User: What surface of the carboxypeptidase regulatory-like domain-containing protein from Rhizomicrobium does this 71-residue minibinder cover?

Target: MKTRIFAIFVSIAGLCACSSPQTLGVRFDSREAAWFSARGTNSLNGTAIARAYTGNAKTCAALPVYLFPVTTYAKARMKALYGSESEGFNPALMGTPANFTDDDPAYFATSRTTNCDAKGRFSFSELPDGDYFLVGEVTWQDRRAGLPQGGYLMRRVSLSTGESKEVLLAH

Starting binder: DEEDEPLYYGGDGRPLITRRDARRILALPDPEARRAFRRIAEAIGNSNVTEASFRNFKRNLRRALARLEAQ

The predicted pose of the binder on its target:
């Protein structure tokens, strides 16, 4: 029976994350995000780009993009990860890991996720009016450079009155 | 020499971290390793330098060295 025998190695996965995660000190309040569950008329489109050392642009192609409603908890989280509540970059090489001792599953459940297409474009539609944190991943491994490249890009965006907004996440 | 093999390039296209640098940083006591970490963070424009980011950096160095030794 594989499952029972492998339970020990799965428990050790917590030891691999055993670096001392930070504590945010703010609880997620789903009432602040009640507006986010509605369907709206706004669209948010764009791309995420990071420059490789070769000078070539790398994009978010085939990588996820996340959209979170702005809440008190999300602001604290973005400040901890990006050093800002407006925009920032969290490098794969040395950025703050996206885990905290007081993580709340409801925060992650209160998000919209898509993948960038092969051309590095993302799209969200039917978004309600409100303020959002947009988070795009632009990461890659260079076989000859053994350390992870790129990182996560964050930007706060506001949507209202049925607009179609185009955003470039760039670093 | 394999010890001079770049693991990471800076924005100017020059090597920023070699195999030798990674081994040296991991062998340093934490105060000295933190100074090296901060210099590299400045070089790549990392705006959020914390103890968690320092530990993540060392974890990445260890993983890269282990991967290369397994080849």
């Amino acid at each position: 029976m594989k499952t029972r025998i492998f339970a020990i190695f799965v428990s050790i996965a917590g030891l691999c994350a055993c670096s001392s995660p930070q504590t945010l000190g703010v609880r997620f309040d789903s009432r602040e995000a009640a507006w986010f569950s509605a369907r709206g008329t706004n669209s948010l489109n764009g791309t995420a780009i990071a420059r490789a050392y070769t000078g070539n642009a790398k994009t978010c192609a085939a990588l996820p993009v996340y959209l979170f409603p702005v809440t008190t908890y999300a602001k604290a989280r973005m400040k901890a990860l990006y050093g800002s509540e407006s925009e920032g970059f969290n490098p794969a090489l040395m950025g703050t890991p996206a885990n905290f001792t007081d993580d709340d599953p409801a925060y992650f459940a209160t998000s919209r996720t898509t993948n960038c297409d092969a051309k590095g474009r993302f799209s969200f539609s039917e978004l309600p009016d409100g303020d959002y944190f947009l988070v795009g991943e632009v990461t890659w491994q260079d076989r000859r450079a053994g350390l992870p490249q790129g990182g996560y890009l964050m930007r706060r965006v506001s949507l209202s009155t049925g607009e179609s907004k185009e955003v470039l996440l760039a670093h | 020499d394999e010890e001079d093999e770049p693991l990471y390039y800076g924005g100017d296209g020059r090597p920023l971290i070699t195999r030798r640098d990674a081994r040296r940083i991991l062998a340093l006591p934490d105060p000295e390793a933190r100074r090296a970490f901060r210099r590299i963070a400045e070089a790549i424009g990392n705006s959020n330098v914390t103890e968690a980011s320092f530990r993540n950096f060392k974890r990445n160095l260890r993983r890269a060295l282990a991967r290369l030794e397994a080849q």

Reply: Mostly loops. The binder's second and third helices surround target L93 and M94, its first strand runs beside target G146 and L147, and a binder loop reaches the helix holding target A80 to Y82. All structures and binding changes here are a model's predictions, with nothing measured.

User: What does N56M+N60F do in the third helix?

Reply: Predicted binding is far weaker. Binder N56 originally hydrogen-bonds to the backbone of target G95, and binder N60 to that of target A92 and L93. Neither new side chain can donate such bonds, a plausible cause, though the variant cannot be reliably placed on the target. The start remains the running best.

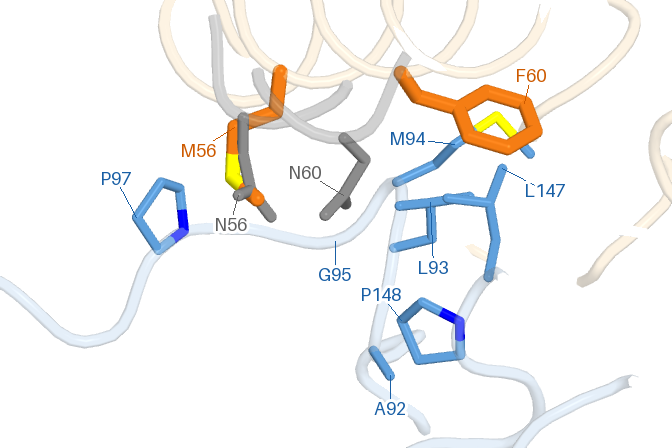
N56M+N60F near target A92 to G95, P97 and P148, with old side chains gray, new ones orange and target residues blue. Dashes in these pictures mark polar contacts in a single prediction; the description keeps to bonds found in a majority of the models.

User: And Y8F+Y9R in the first strand?

Reply: Predicted binding is about the same, so neither replacement is kept. Binder F8 retains the tyrosine's contacts with target L93, L147 and Q149, suggesting the hydroxyl is dispensable. Binder R9 still meets target Y53 but loses A145.

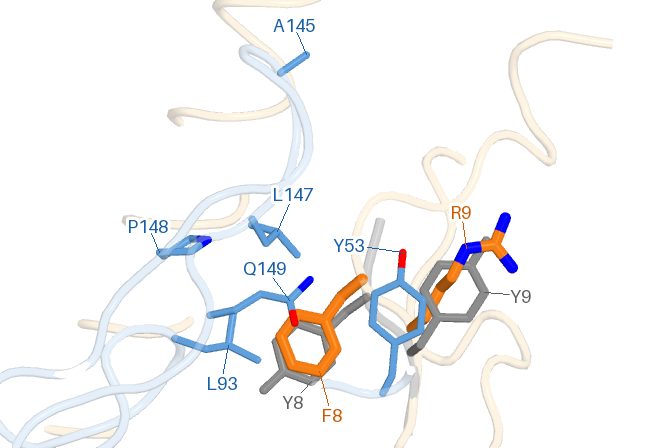
Y8F+Y9R with target Y53, L93, A145, L147 and Q149.

User: What about G10M+I17Q?

Reply: This variant is predicted to bind more weakly and is dropped. Binder loop position 10 only grazes target Y53 either way. In the second strand, binder I17 rests against target L147, while glutamine finds no lasting partner. Losing nonpolar cover there may outweigh a new salt bridge between binder E5 and target R144.

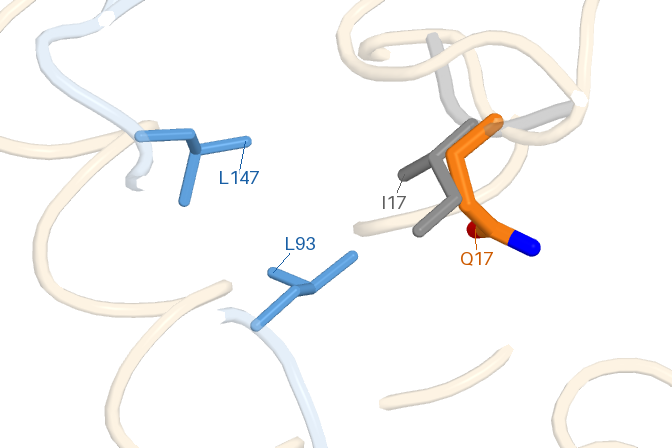
I17Q with target L93 and L147.

User: How does G11P+A36P fare?

Reply: Predicted binding is far stronger, making this the running best. Neither binder position, 11 in a loop or 36 in the second helix, consistently touches the target before or after. Binder I17 gains contact with target L93, but that hardly explains so large a change. Proline restricts the backbone, so either replacement might favor a shape suited to binding.

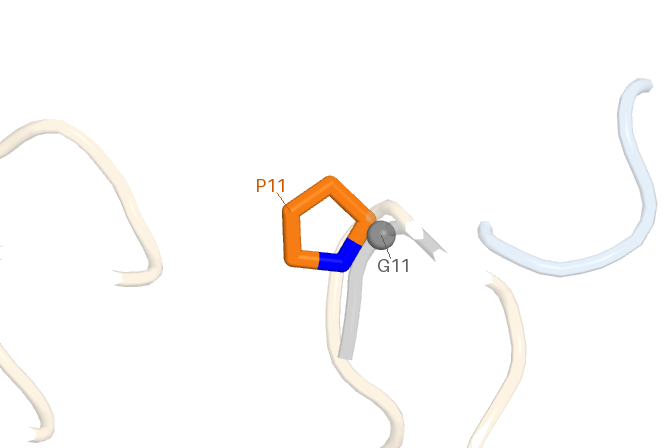
G11P, with no target residue near enough to draw.

User: With both prolines in place, what does F57V+N60M do?

Reply: It makes predicted binding far weaker and is set aside. In the binder's third helix, V57 still meets target L93 and M94, though it is smaller than phenylalanine. Binder M60 touches target L93 and P148 but lacks asparagine's backbone hydrogen bonds. Either loss could matter.

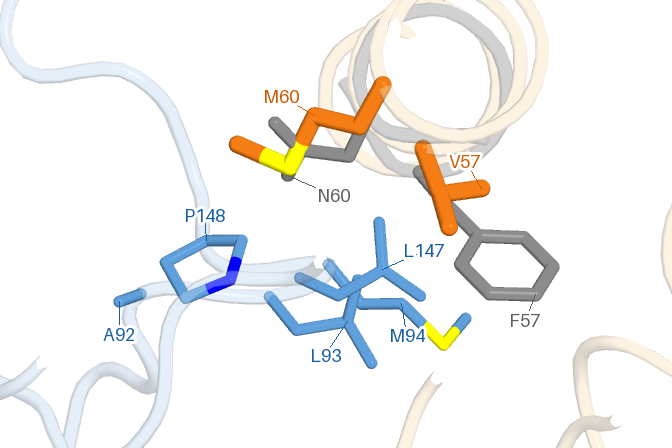
F57V+N60M with target A92, L93, M94 and P148.

User: And F37G+A41L in the second helix?

Reply: Predicted binding is much weaker, so the running best stands. Binder L41 touches target M94 as alanine does, but G37 loses the ring's contact with it, and binder I40 and I44 lose theirs too. The hydrophobic pocket around that methionine appears to come apart.

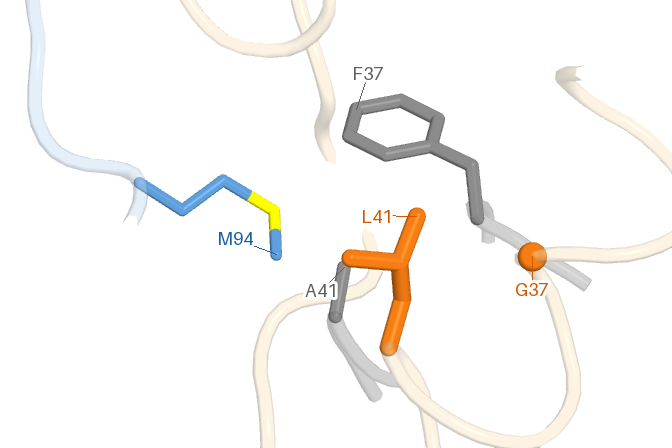
F37G+A41L around target M94, with the old binder overlaid on the new pose.

User: What happens with I17M+N56Q?

Reply: The variant is predicted to bind far more weakly and is discarded. Binder M17 only brushes target L93 and L147, which isoleucine sits against. Binder Q56 keeps target P97 but loses the hydrogen bond to G95, perhaps because its amide extends too far. The whole binder also shifts, further blurring the cause.

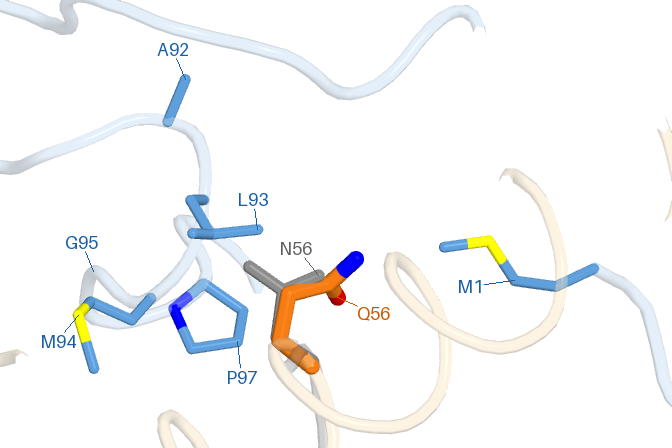
N56Q with target A92 to G95 and P97.

User: How about F37W+N48H?

Reply: Predicted binding is essentially unchanged, and neither replacement carries forward. Binder W37 covers target M94 as phenylalanine does. In the binder's loop, H48 keeps asparagine's hydrogen bond to the backbone of target A80 and trades the one to L81 for packing. Both replacements seem to preserve the relevant chemistry.

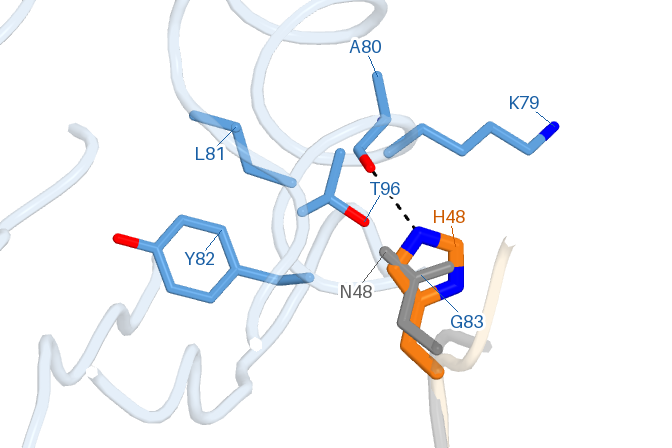
N48H with target K79 to G83.

User: And G45M+N60V?

Reply: Predicted binding is far weaker, leaving the running best in place. Binder G45, in a loop, has no regular target partner, and no dependable arrangement emerges for the variant. Valine cannot make binder N60's side-chain hydrogen bonds, which fits the other results at that position, though losing glycine's flexibility could also contribute.

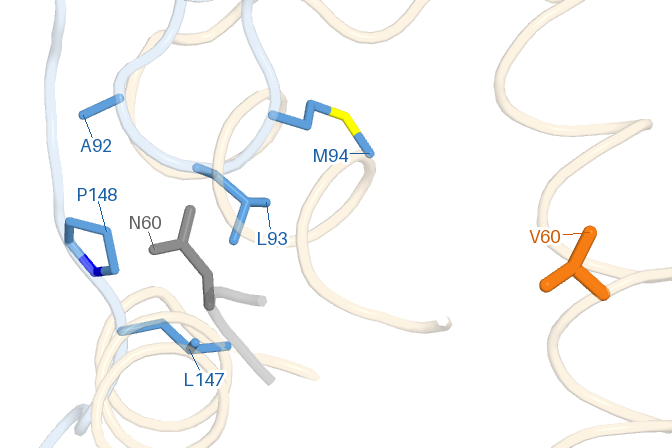
N60V overlaid on the earlier pose, with target A92, L93 and P148.

User: What does Y9F+R67E give?

Reply: About the same predicted binding, so it is not adopted. Binder F9 keeps the ring contact with target Y53. In the third helix, binder E67 loses arginine's hydrogen bond to the backbone of target G146, suggesting that bond is expendable or offset by new contacts, such as binder I44 with target H171.

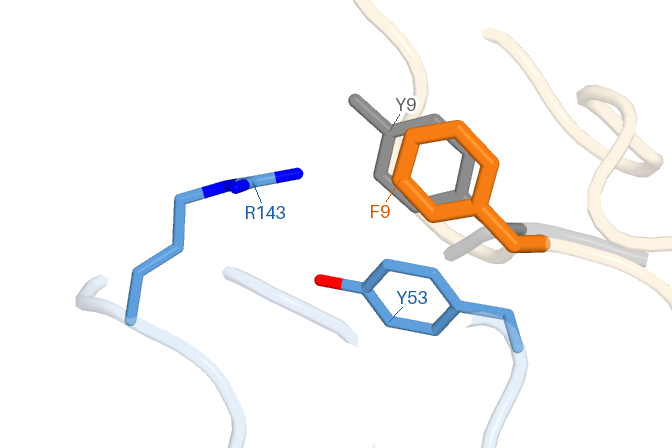
Y9F with target Y53 and R143.

User: And Y9I+S53N?

Reply: Predicted binding is weaker, and the pair is dropped. Binder I9 only skims target Y53, where tyrosine lies against it. Binder position 53, in the third helix, exchanges contact with target G95 for a hydrogen bond to the backbone of M94. Meanwhile binder N48 loses contacts along target L81 to G83, so the new bond may not repay the losses.

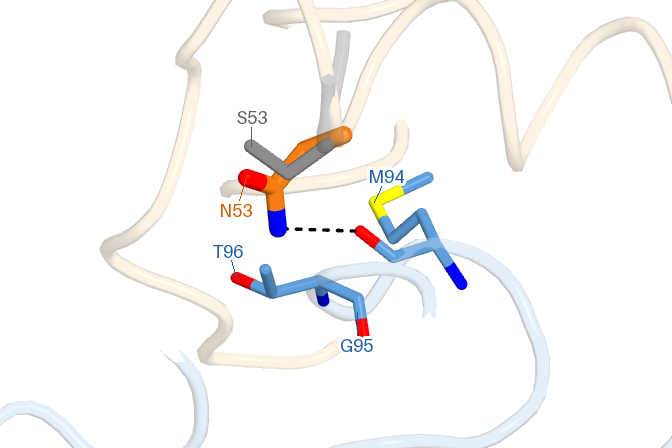
S53N with target M94, G95 and T96.

User: What about I40V+R67A?

Reply: Predicted binding holds roughly level, and the running best stays. Binder V40, in the second helix, still reaches target M94 despite being shorter. Binder A67 gives up the bond to target G146, again suggesting that arginine contributes little.

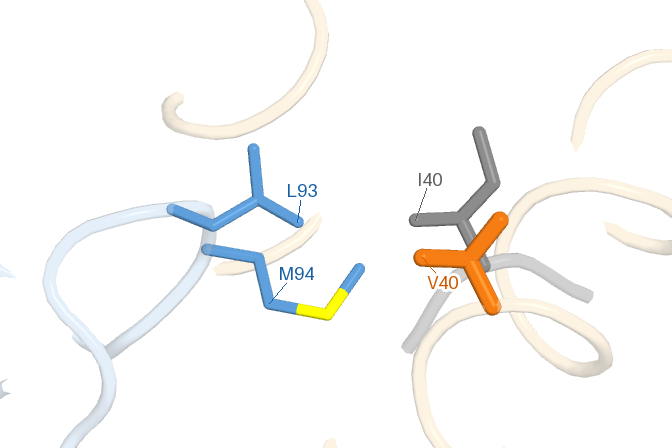
I40V with target L93 and M94.

User: How does A41Y+R67M do?

Reply: It is predicted to bind much more weakly and is not kept. Its placement is too uncertain to assign new contacts. Since other variants tolerate losing binder R67, the likelier cause is tyrosine crowding the space where binder A41 meets target M94, though neither replacement is tested alone.

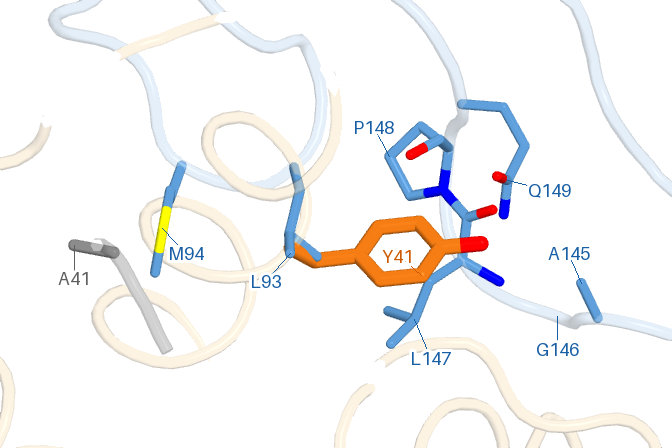
A41Y overlaid on the earlier pose, with target L93, M94 and A145 to Q149.

User: And Y9R+G10A?

Reply: Predicted binding is stronger, and this becomes the running best. Binder R9 lies against target Y53 as tyrosine does, while binder A10, like glycine, only grazes it. Binder I44 gains a backbone hydrogen bond to target H171, and binder S47 meets target Y82 and G88. Those gains also appear with Y9F+R67E, so the contacts leave the improvement unexplained.

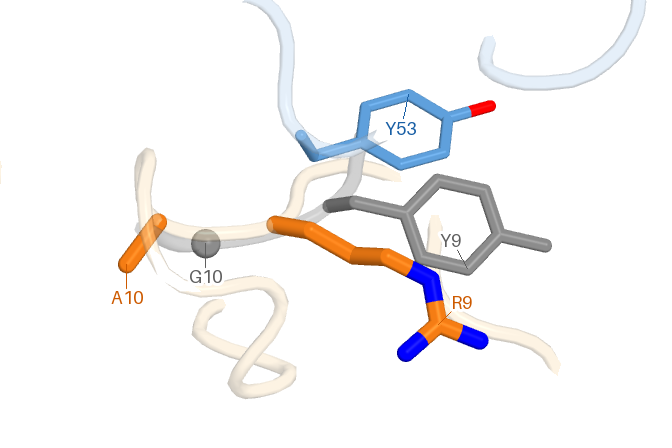
Y9R+G10A with target Y53.

User: Building on that, what does L7M+S53G do?

Reply: This variant is predicted to bind more tightly, and both replacements are kept. In the first strand, binder M7 preserves leucine's nonpolar contact with target L147. Binder G53 trades serine's contact with target G95 for a light touch along M94 to P97. Elsewhere, binder S47 now hydrogen-bonds to the backbone of target Y82, and binder A64 meets target G146. Either replacement might let the binder settle more closely.

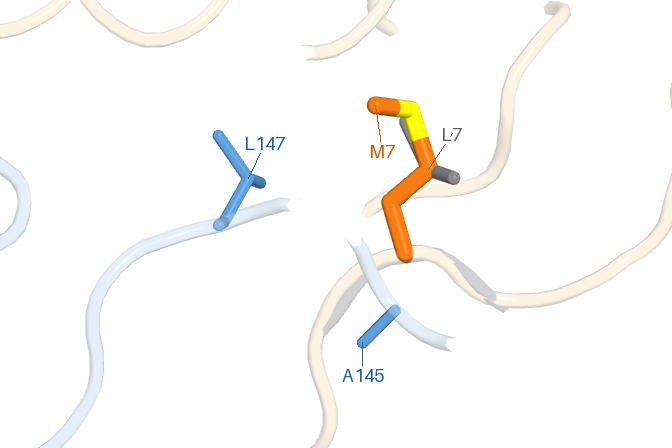
L7M with target A145 and L147.

User: Which design is best overall, and what does this target want?

Reply: The best carries L7M+Y9R+G10A+G11P+A36P+S53G. Its predicted binding is far stronger than the start's, with a confidently modelled interface.

Final binder: DEEDEPMYRAPDGRPLITRRDARRILALPDPEARRPFRRIAEAIGNSNVTEAGFRNFKRNLRRALARLEAQ

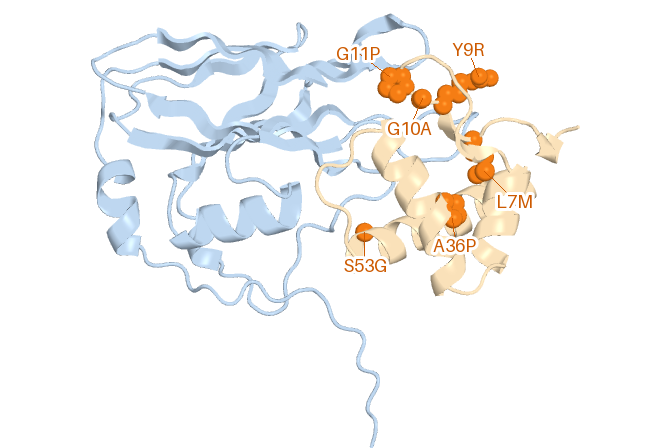
The final complex, with the target pale blue, the binder pale orange and side chains that differ from the start as orange spheres.

The predictions favor a hydrophobic pocket around target L93 and M94, with aromatics at binder 37 and 57, aliphatic side chains at 40 and 44, and a small alanine at 41. They also favor nonpolar cover for target L147 from binder 7, 8, 17, 61 and 64, and arginine or an aromatic at binder 9 against target Y53.

The target's exposed backbone appears to want well-placed hydrogen-bond partners, especially asparagine at binder 56 and 60, supported by binder N46, S47 and asparagine or histidine at 48. The proline pair is favored despite making no lasting target contact, while binder 67 seems permissive.

Because replacements come in pairs, these individual preferences remain inferences. The predictions argue against making those helix asparagines hydrophobic or longer, stripping or crowding the pocket around target M94, and putting a polar side chain at binder 17.